The target is the RNA-binding protein KhpA from a Chloroflexota bacterium.

Target sequence: MRPRGFARAPIVPAADQFCLNVSRLVVGDPGNLRVSSVEGPNLVVIELSAPPDDIGRLVGRDGRTIGAVRVLADALAQRLGKRVIVDVQPVLRSNGPHG

Starting minibinder sequence: SPSEAEKVASMGLSEENRRRLAERLRYIVENFPADEAIDRMDRLFRMLAEKYGHPEFYRYLRLVKILRGIKDIEEKEGFLDGFARQIIEELEAQ

Predicted complex (target, then binder):
Amino acid sequence: MRPRGFARAPIVPAADQFCLNVSRLVVGDPGNLRVSSVEGPNLVVIELSAPPDDIGRLVGRDGRTIGAVRVLADALAQRLGKRVIVDVQPVLRSNGPHG
Amino acid sequence: SPSEAEKVASMGLSEENRRRLAERLRYIVENFPADEAIDRMDRLFRMLAEKYGHPEFYRYLRLVKILRGIKDIEEKEGFLDGFARQIIEELEAQ
Repeated sequence: MRPRGFARAPIVPAADQFCLNVSRLVVGDPGNLRVSSVEGPNLVVIELSAPPDDIGRLVGRDGRTIGAVRVLADALAQRLGKRVIVDVQPVLRSNGPHG
Repeated sequence: SPSEAEKVASMGLSEENRRRLAERLRYIVENFPADEAIDRMDRLFRMLAEKYGHPEFYRYLRLVKILRGIKDIEEKEGFLDGFARQIIEELEAQ
């Protein structure tokens, strides 16, 4: 068993962990970065969630930072014959209710 | 797993409603073409997001938006199946 979230079959769990690890290097609050993924046979969607103040750091000027992340994630997934979509969004606060 | 069941319980759904949702998703995916299944899932998750407000339903809506945008039909169908299976497994976890 691998030491962290690599215990599962590797139909791109490495690309999502890669995205998380690299993104943590560029944000101000790395402990509140989250990653999740949804995997199909030919496509993986990776969701990166960051605190709103870190979205700009994650995206970078002209999208350069997230663009580099996407290129490398795609290269990792292509070794397994899959495309990757990396989606970036702020961590949403619960709208719940409070009520 | 107990921690997964605890996470699902924090979505505001009773154990029975989690089972009903899983059954509804399975029905949708098994009985409709991909584009119709996507539309039905969108309506379902919008209703659940409005009713419960839990962040996970908003995450599902974002994934539905990505899924609808997939142009390659084999990728769309495969992702739809993986997406639905993942949600169903999380709803049915103990």

Every structure and binding outcome here is a computed prediction, not a measurement.

## Variant 1: P55Y/R59Y/G78W

We begin with P55Y/R59Y/G78W. In the parent, our best design so far, P55 rests against target S94, while R59 hydrogen-bonds to target S36 and forms a salt bridge with E47. Both sit on binder helix 4. G78, on helix 5, grazes target G40 and P41.

Taken together, these mutations appear to strongly disfavor predicted binding. The complex has no reliable pose, so we cannot read new contacts. Lost charge pairing or added aromatic bulk could be responsible.

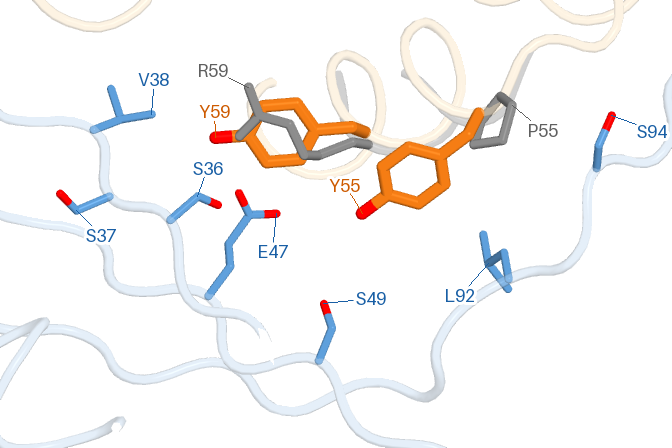
R59Y and P55Y laid onto the parent's pose near target S36, E47 and S94, with old side chains gray, new ones orange and target residues blue. In every panel, a dashed line is a polar contact in that particular model; a bond that most other predictions lack is treated as absent in the text.

## Variant 2: Y58R/L63Y/G78A

Next is Y58R/L63Y/G78A. On helix 4, Y58 brushes target L92 and L63 lies against target V38 and E47. G78 skims the target's G40–P41 loop.

The way I see it, this is a large predicted loss, with no dependable placement of the binder. Tyrosine may be too large or polar for position 63, but I cannot separate the three changes.

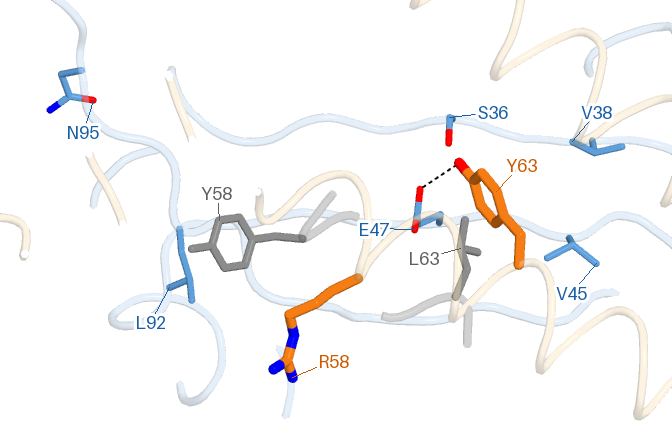
L63Y and Y58R with target V38, E47 and L92.

## Variant 3: L63F/F83H/Q86Y

In L63F/F83H/Q86Y, we replace L63 and F83, which both contact target V38, along with Q86, which hydrogen-bonds to the backbone of target S37.

This binder is predicted to bind far more weakly than the parent, and its pose is uncertain. A bulkier ring at 63 and a more polar one at 83 might disturb the nonpolar packing around the target's valine.

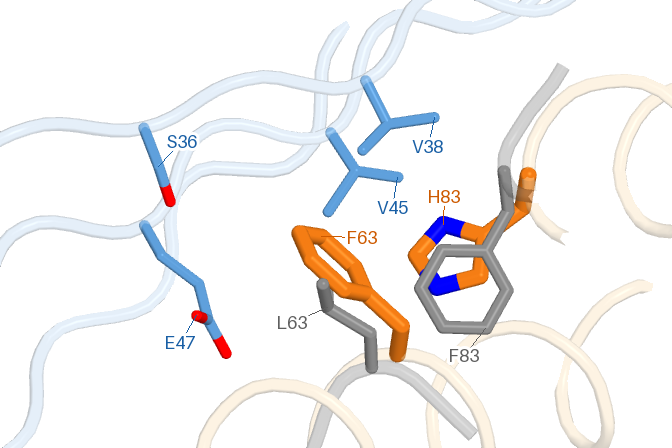
L63F and F83H near target V38, V45 and E47.

## Variant 4: L63A/I70V

L63A/I70V shortens two side chains: L63, which meets target V38 and E47, and the loop residue I70, which leans on target L43.

The binder carrying this pair falls far short of the parent in predicted binding. No trustworthy complex emerges. Trimming hydrophobic side chains can leave gaps, though this variant alone cannot tell us which cut matters.

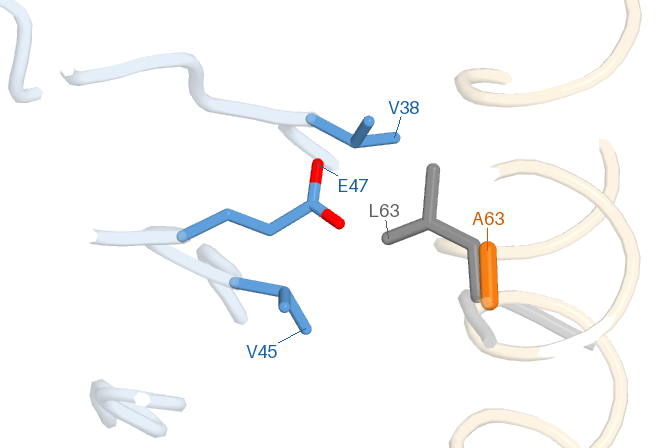
L63A laid onto the parent's pose beside target V38, V45 and E47.

## Variant 5: R59A

R59A removes the arginine that hydrogen-bonds to target S36 and pairs with target E47.

The predicted consequence for complex formation is a large loss. There is no settled pose to inspect, but this time we can blame one mutation. Alanine has neither charge nor reach, which suggests that arginine's polar contacts help anchor the binder.

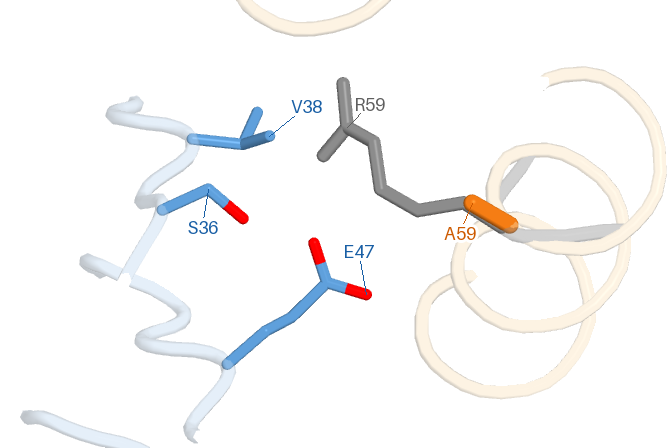
R59A overlaid on the parent's pose, with target S36, V38 and E47.

## Variant 6: P55H/E75H/Q86L

Now consider P55H/E75H/Q86L. P55 touches target S94, E75 on helix 5 forms a salt bridge with target R83, and Q86 bonds to the target backbone at S37.

With these mutations, binding drops sharply, per the model, and the docking becomes unclear. Histidine lacks glutamate's negative charge and leucine's side chain cannot hydrogen-bond, so either change could contribute.

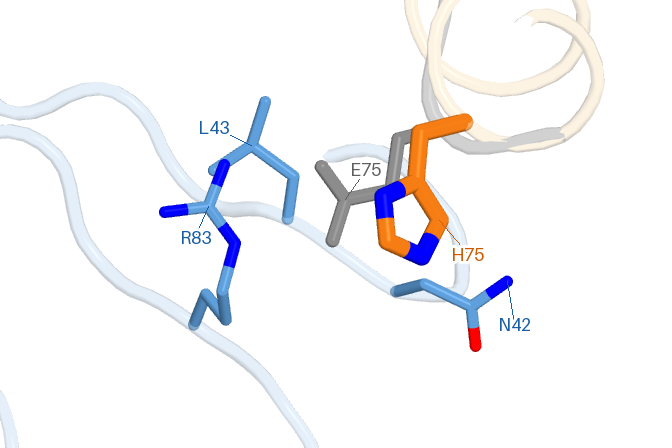
E75H placed on the parent's pose near target N42, L43 and R83.

## Variant 7: R62T/F79W

R62T/F79W alters both contact helices. R62 lies against target Q89, while F79 covers V38, L43 and V45, a hydrophobic patch on the target's strands.

As a pair, these appear to weigh heavily against predicted binding, leaving no credible pose. Tryptophan may not fit where phenylalanine does, or threonine may be too short to replace arginine.

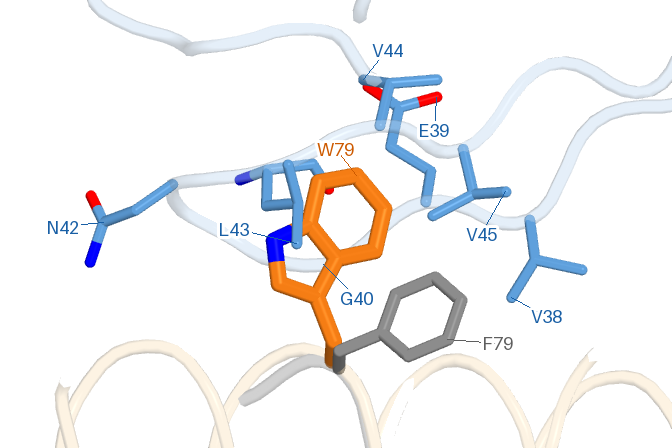
F79W laid onto the parent's pose at target V38, L43 and V45.

## Variant 8: Y58T/I66W

With Y58T/I66W, we change Y58, in glancing contact with target L92, and I66, which sits on helix 4 against target V45 and D87.

I read the prediction as a major loss for binding. The new contacts are unresolved, but I suspect tryptophan crowds the space between helix and sheet. A cost from Y58T remains possible too.

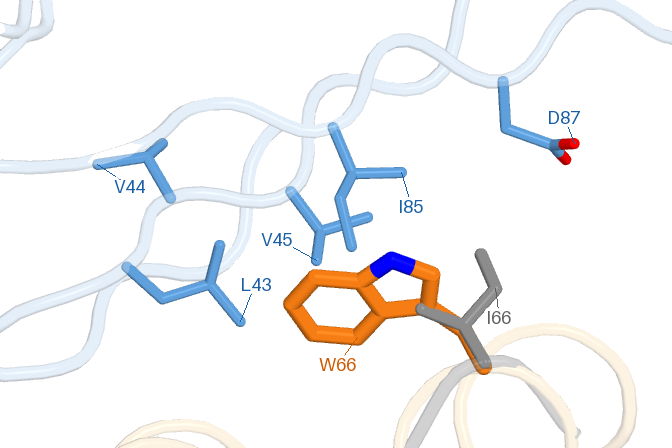
I66W overlaid on the parent's pose, with target V45, I85 and D87.

## Variant 9: E75K

E75K reverses the charge of the binder glutamate that pairs with target R83.

This binder is expected to bind much more weakly than the parent. The model cannot place it with confidence. The likely explanation is electrostatic, since lysine would put a positive charge beside the target's positive arginine.

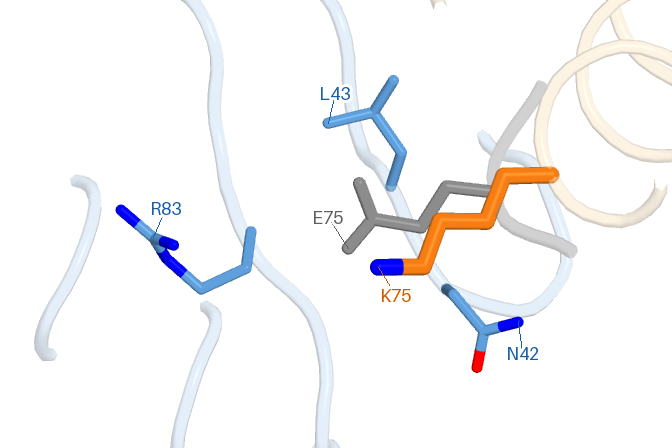
E75K with target N42, L43 and R83.

## Variant 10: R59L/Q86E

In R59L/Q86E, we replace R59, the partner of target S36 and E47, and Q86, which reaches the backbone of target S37.

Here we have a binder that greatly underperforms the parent in modelled binding and has no well-defined pose. Leucine cannot keep the salt bridge, which fits what we saw with R59A. The effect of Q86E itself is unknown.

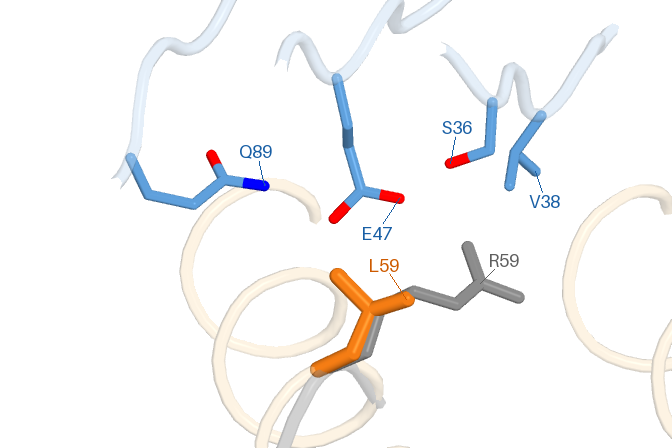
R59L placed on the parent's pose near target S36 and E47.

## Variant 11: F79V/F83L/Q86W

F79V/F83L/Q86W runs along helix 5. F79 contacts target V38, L43 and V45, F83 also meets that V38, and Q86 hydrogen-bonds to target S37.

For complex formation, the computed result is a steep loss, without a reliable bound arrangement. Valine may cover too little of the hydrophobic patch, although none of these mutations is isolated here.

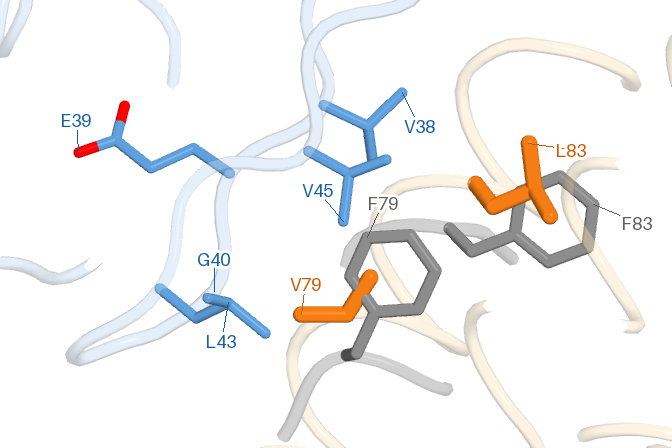
F79V and F83L beside target V38, L43 and V45.

## Variant 12: R59Y/R62K

R59Y/R62K exchanges two arginines on helix 4. R59 engages target S36 and E47, and R62 rests on target Q89.

Modelled binding falls a long way, and the binder's position is left in doubt. Lysine preserves the charge at 62, but tyrosine removes it at 59, so the missing salt bridge is again a plausible cause.

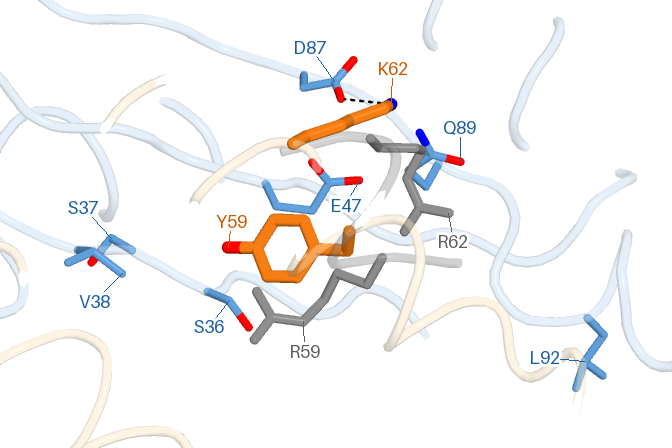
R59Y and R62K with target S36, E47, D87 and Q89.

## Variant 13: L63A/E75I/F83I

Take L63A/E75I/F83I. In the parent, L63 touches target V38 and E47, E75 pairs with target R83, and F83 leans on target V38.

Collectively, these mutations appear highly unfavorable for predicted binding. No convincing pose remains. The variant may be giving up both packing and a charge pair, and I cannot apportion the cost.

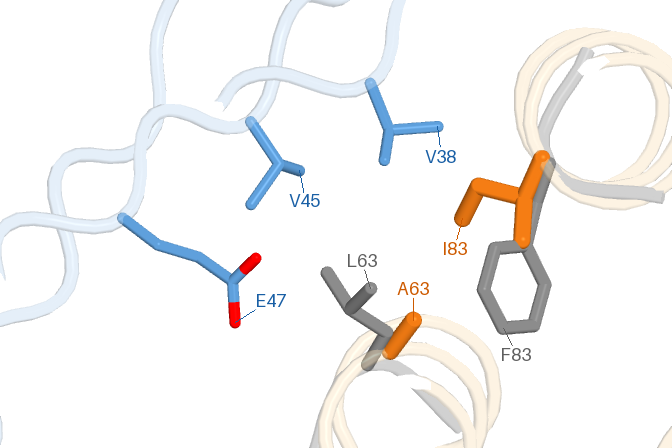
L63A and F83I laid onto the parent's pose near target V38, V45 and E47.

## Variant 14: R62P

R62P puts proline into helix 4, where arginine contacts target Q89.

As I see it, this is a severe loss for predicted binding, with no pose we can trust. Proline lacks the backbone amide hydrogen that a helix uses, so it may distort the helix as well as remove arginine's contact.

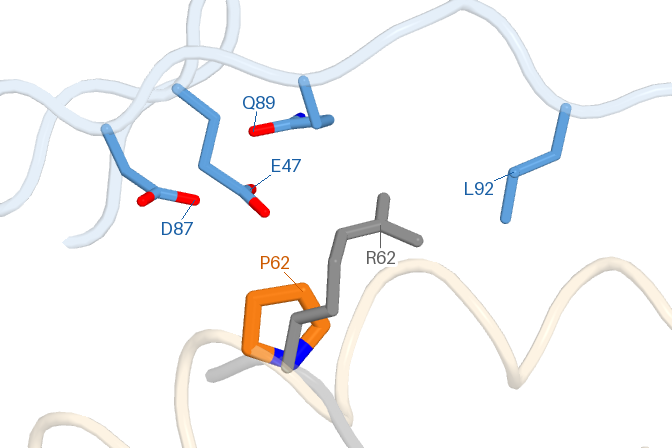
R62P overlaid on the parent's pose, with target D87 and Q89.

## Variant 15: E75L

E75L swaps the binder's partner for target R83 for an uncharged side chain of similar size.

This binder is computed to bind far less strongly than the parent, and its placement is unresolved. Since leucine and lysine both fare badly, repulsion alone is an unlikely explanation. The attraction supplied by glutamate probably matters.

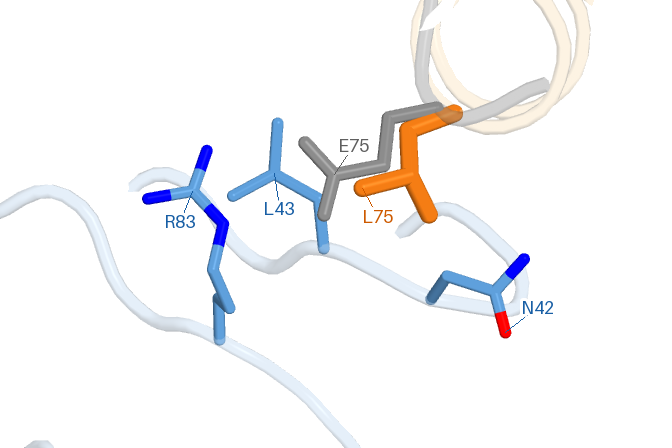
E75L placed on the parent's pose beside target N42, L43 and R83.

## Variant 16: I70V

Our parent is still the starting design. I70V removes one carbon from the loop side chain that touches target L43.

The binder carrying I70V outperforms the parent in predicted binding and becomes the new parent. V70 still meets target L43. Elsewhere, binder R62 gains a salt bridge with target D87, and binder E75 now rests against target N42. Perhaps the smaller side chain lets the neighboring helices settle more favorably. This also points to L63A as the likely problem in L63A/I70V.

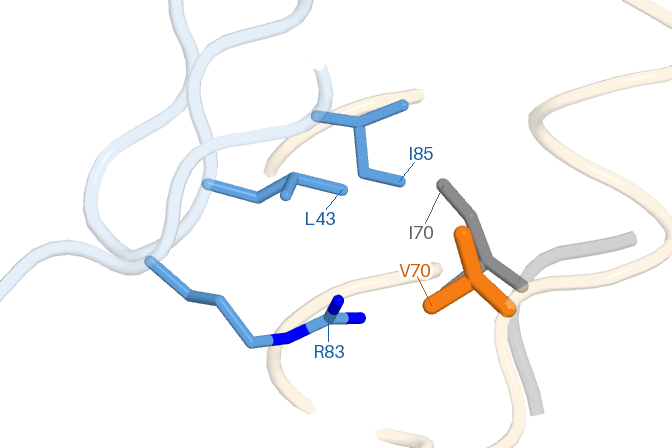
I70V with target L43, R83 and I85.

## Variant 17: E16A/E56Q/F83L

To that parent we add E16A/E56Q/F83L. Neither E16 on helix 2 nor E56 on helix 4 has a persistent target contact, while F83 lies against target V38.

Taken together, these appear to favor predicted binding, and all three are carried forward. L83 keeps the contact with target V38, and A16 and Q56 make no lasting ones. Leucine may fit better, or removing negative charge may help, but the contacts do not explain the gain.

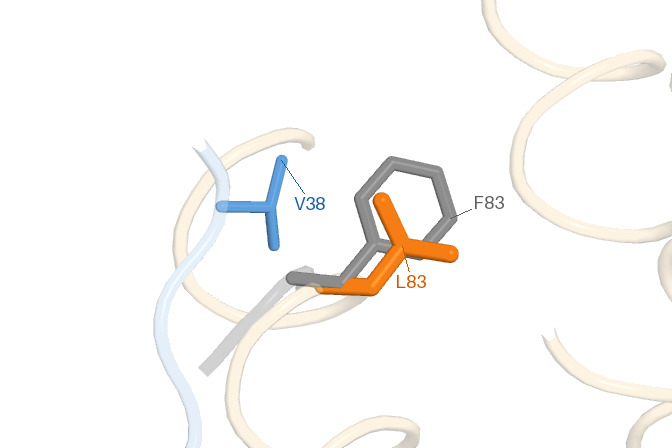
F83L beside target V38.

## Variant 18: L61I/G82A

L61I/G82A changes L61, a helix 4 residue without consistent target contact, and G82, which lightly brushes target V38 and E39 from helix 5.

The predicted consequence is a gain in binding, so both mutations join the parent. I61 still has no regular target partner, A82 extends its light contact to target G40, and binder R62 gains a hydrogen bond to target Q89. Alanine may steady the helix or fill a little space, though I cannot credit either mutation alone.

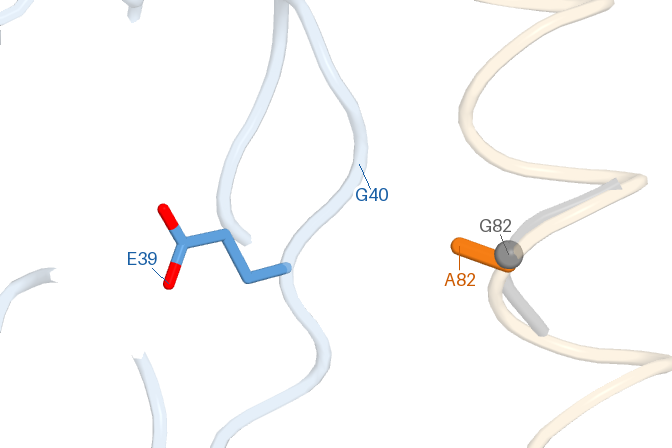
G82A near target E39 and G40, with the previous binder laid onto the new pose.

## Variant 19: R18I

R18I replaces an arginine on binder helix 2 that makes no sustained contact with the target.

Binding holds about steady, per the model, so we keep the parent. I18 likewise has no stable target contact, and binder E75 loses its packing against target N42. That contact may therefore contribute little.

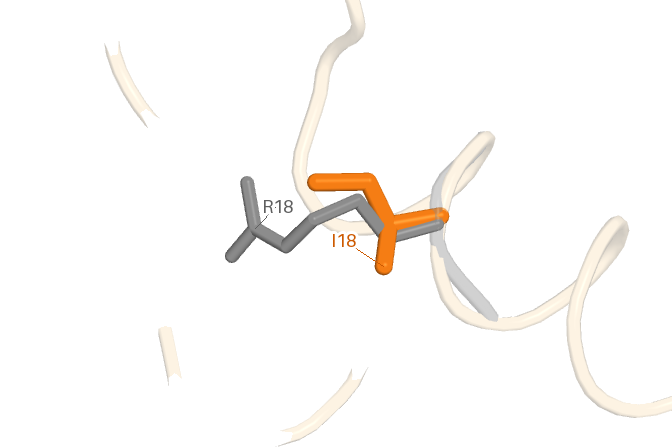
R18I with the previous binder laid onto the new pose and no target residue near enough to draw.

## What the target wants

The best design carries E16A/E56Q/L61I/I70V/G82A/F83L. It is predicted to bind far better than the start, with a confidently modelled interface.

Its sequence is: SPSEAEKVASMGLSEANRRRLAERLRYIVENFPADEAIDRMDRLFRMLAEKYGHPQFYRYIRLVKILRGVKDIEEKEGFLDALARQIIEELEAQ

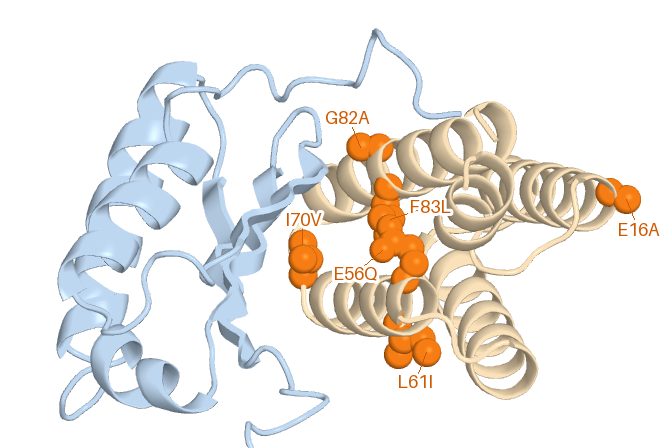
The whole final complex, with the target pale blue, the binder pale orange and side chains that differ from the start as orange spheres.

So what should you take away? The predictions favor two helices and their connecting loop laying well-fitted hydrophobic side chains across the target's strands. Binder F79 covers target V38, L43 and V45, and binder I66 meets target V45, I85 and D87. Valine is preferred over isoleucine at binder position 70, against target L43, and leucine is accommodated at 83, against target V38. Leucine also looks worth keeping at 63, beside target E47.

Around that patch, the predictions favor complementary charges: binder R59 with target E47, binder E75 with target R83, and binder R62 with target D87, plus its hydrogen bond to target Q89. The starting contacts of binder P55 and Q86 are not among the steady ones in the final complex, so they seem less central.

The clearest things to avoid are removing the charge at binder position 59 or 75 and putting proline at 62. The predictions also discourage alanine or aromatics at 63, tryptophan at 66, and tryptophan or valine at 79, though that evidence comes from combined mutations. The predicted gains come from modest changes that leave the charged anchors and the central hydrophobic contacts in place.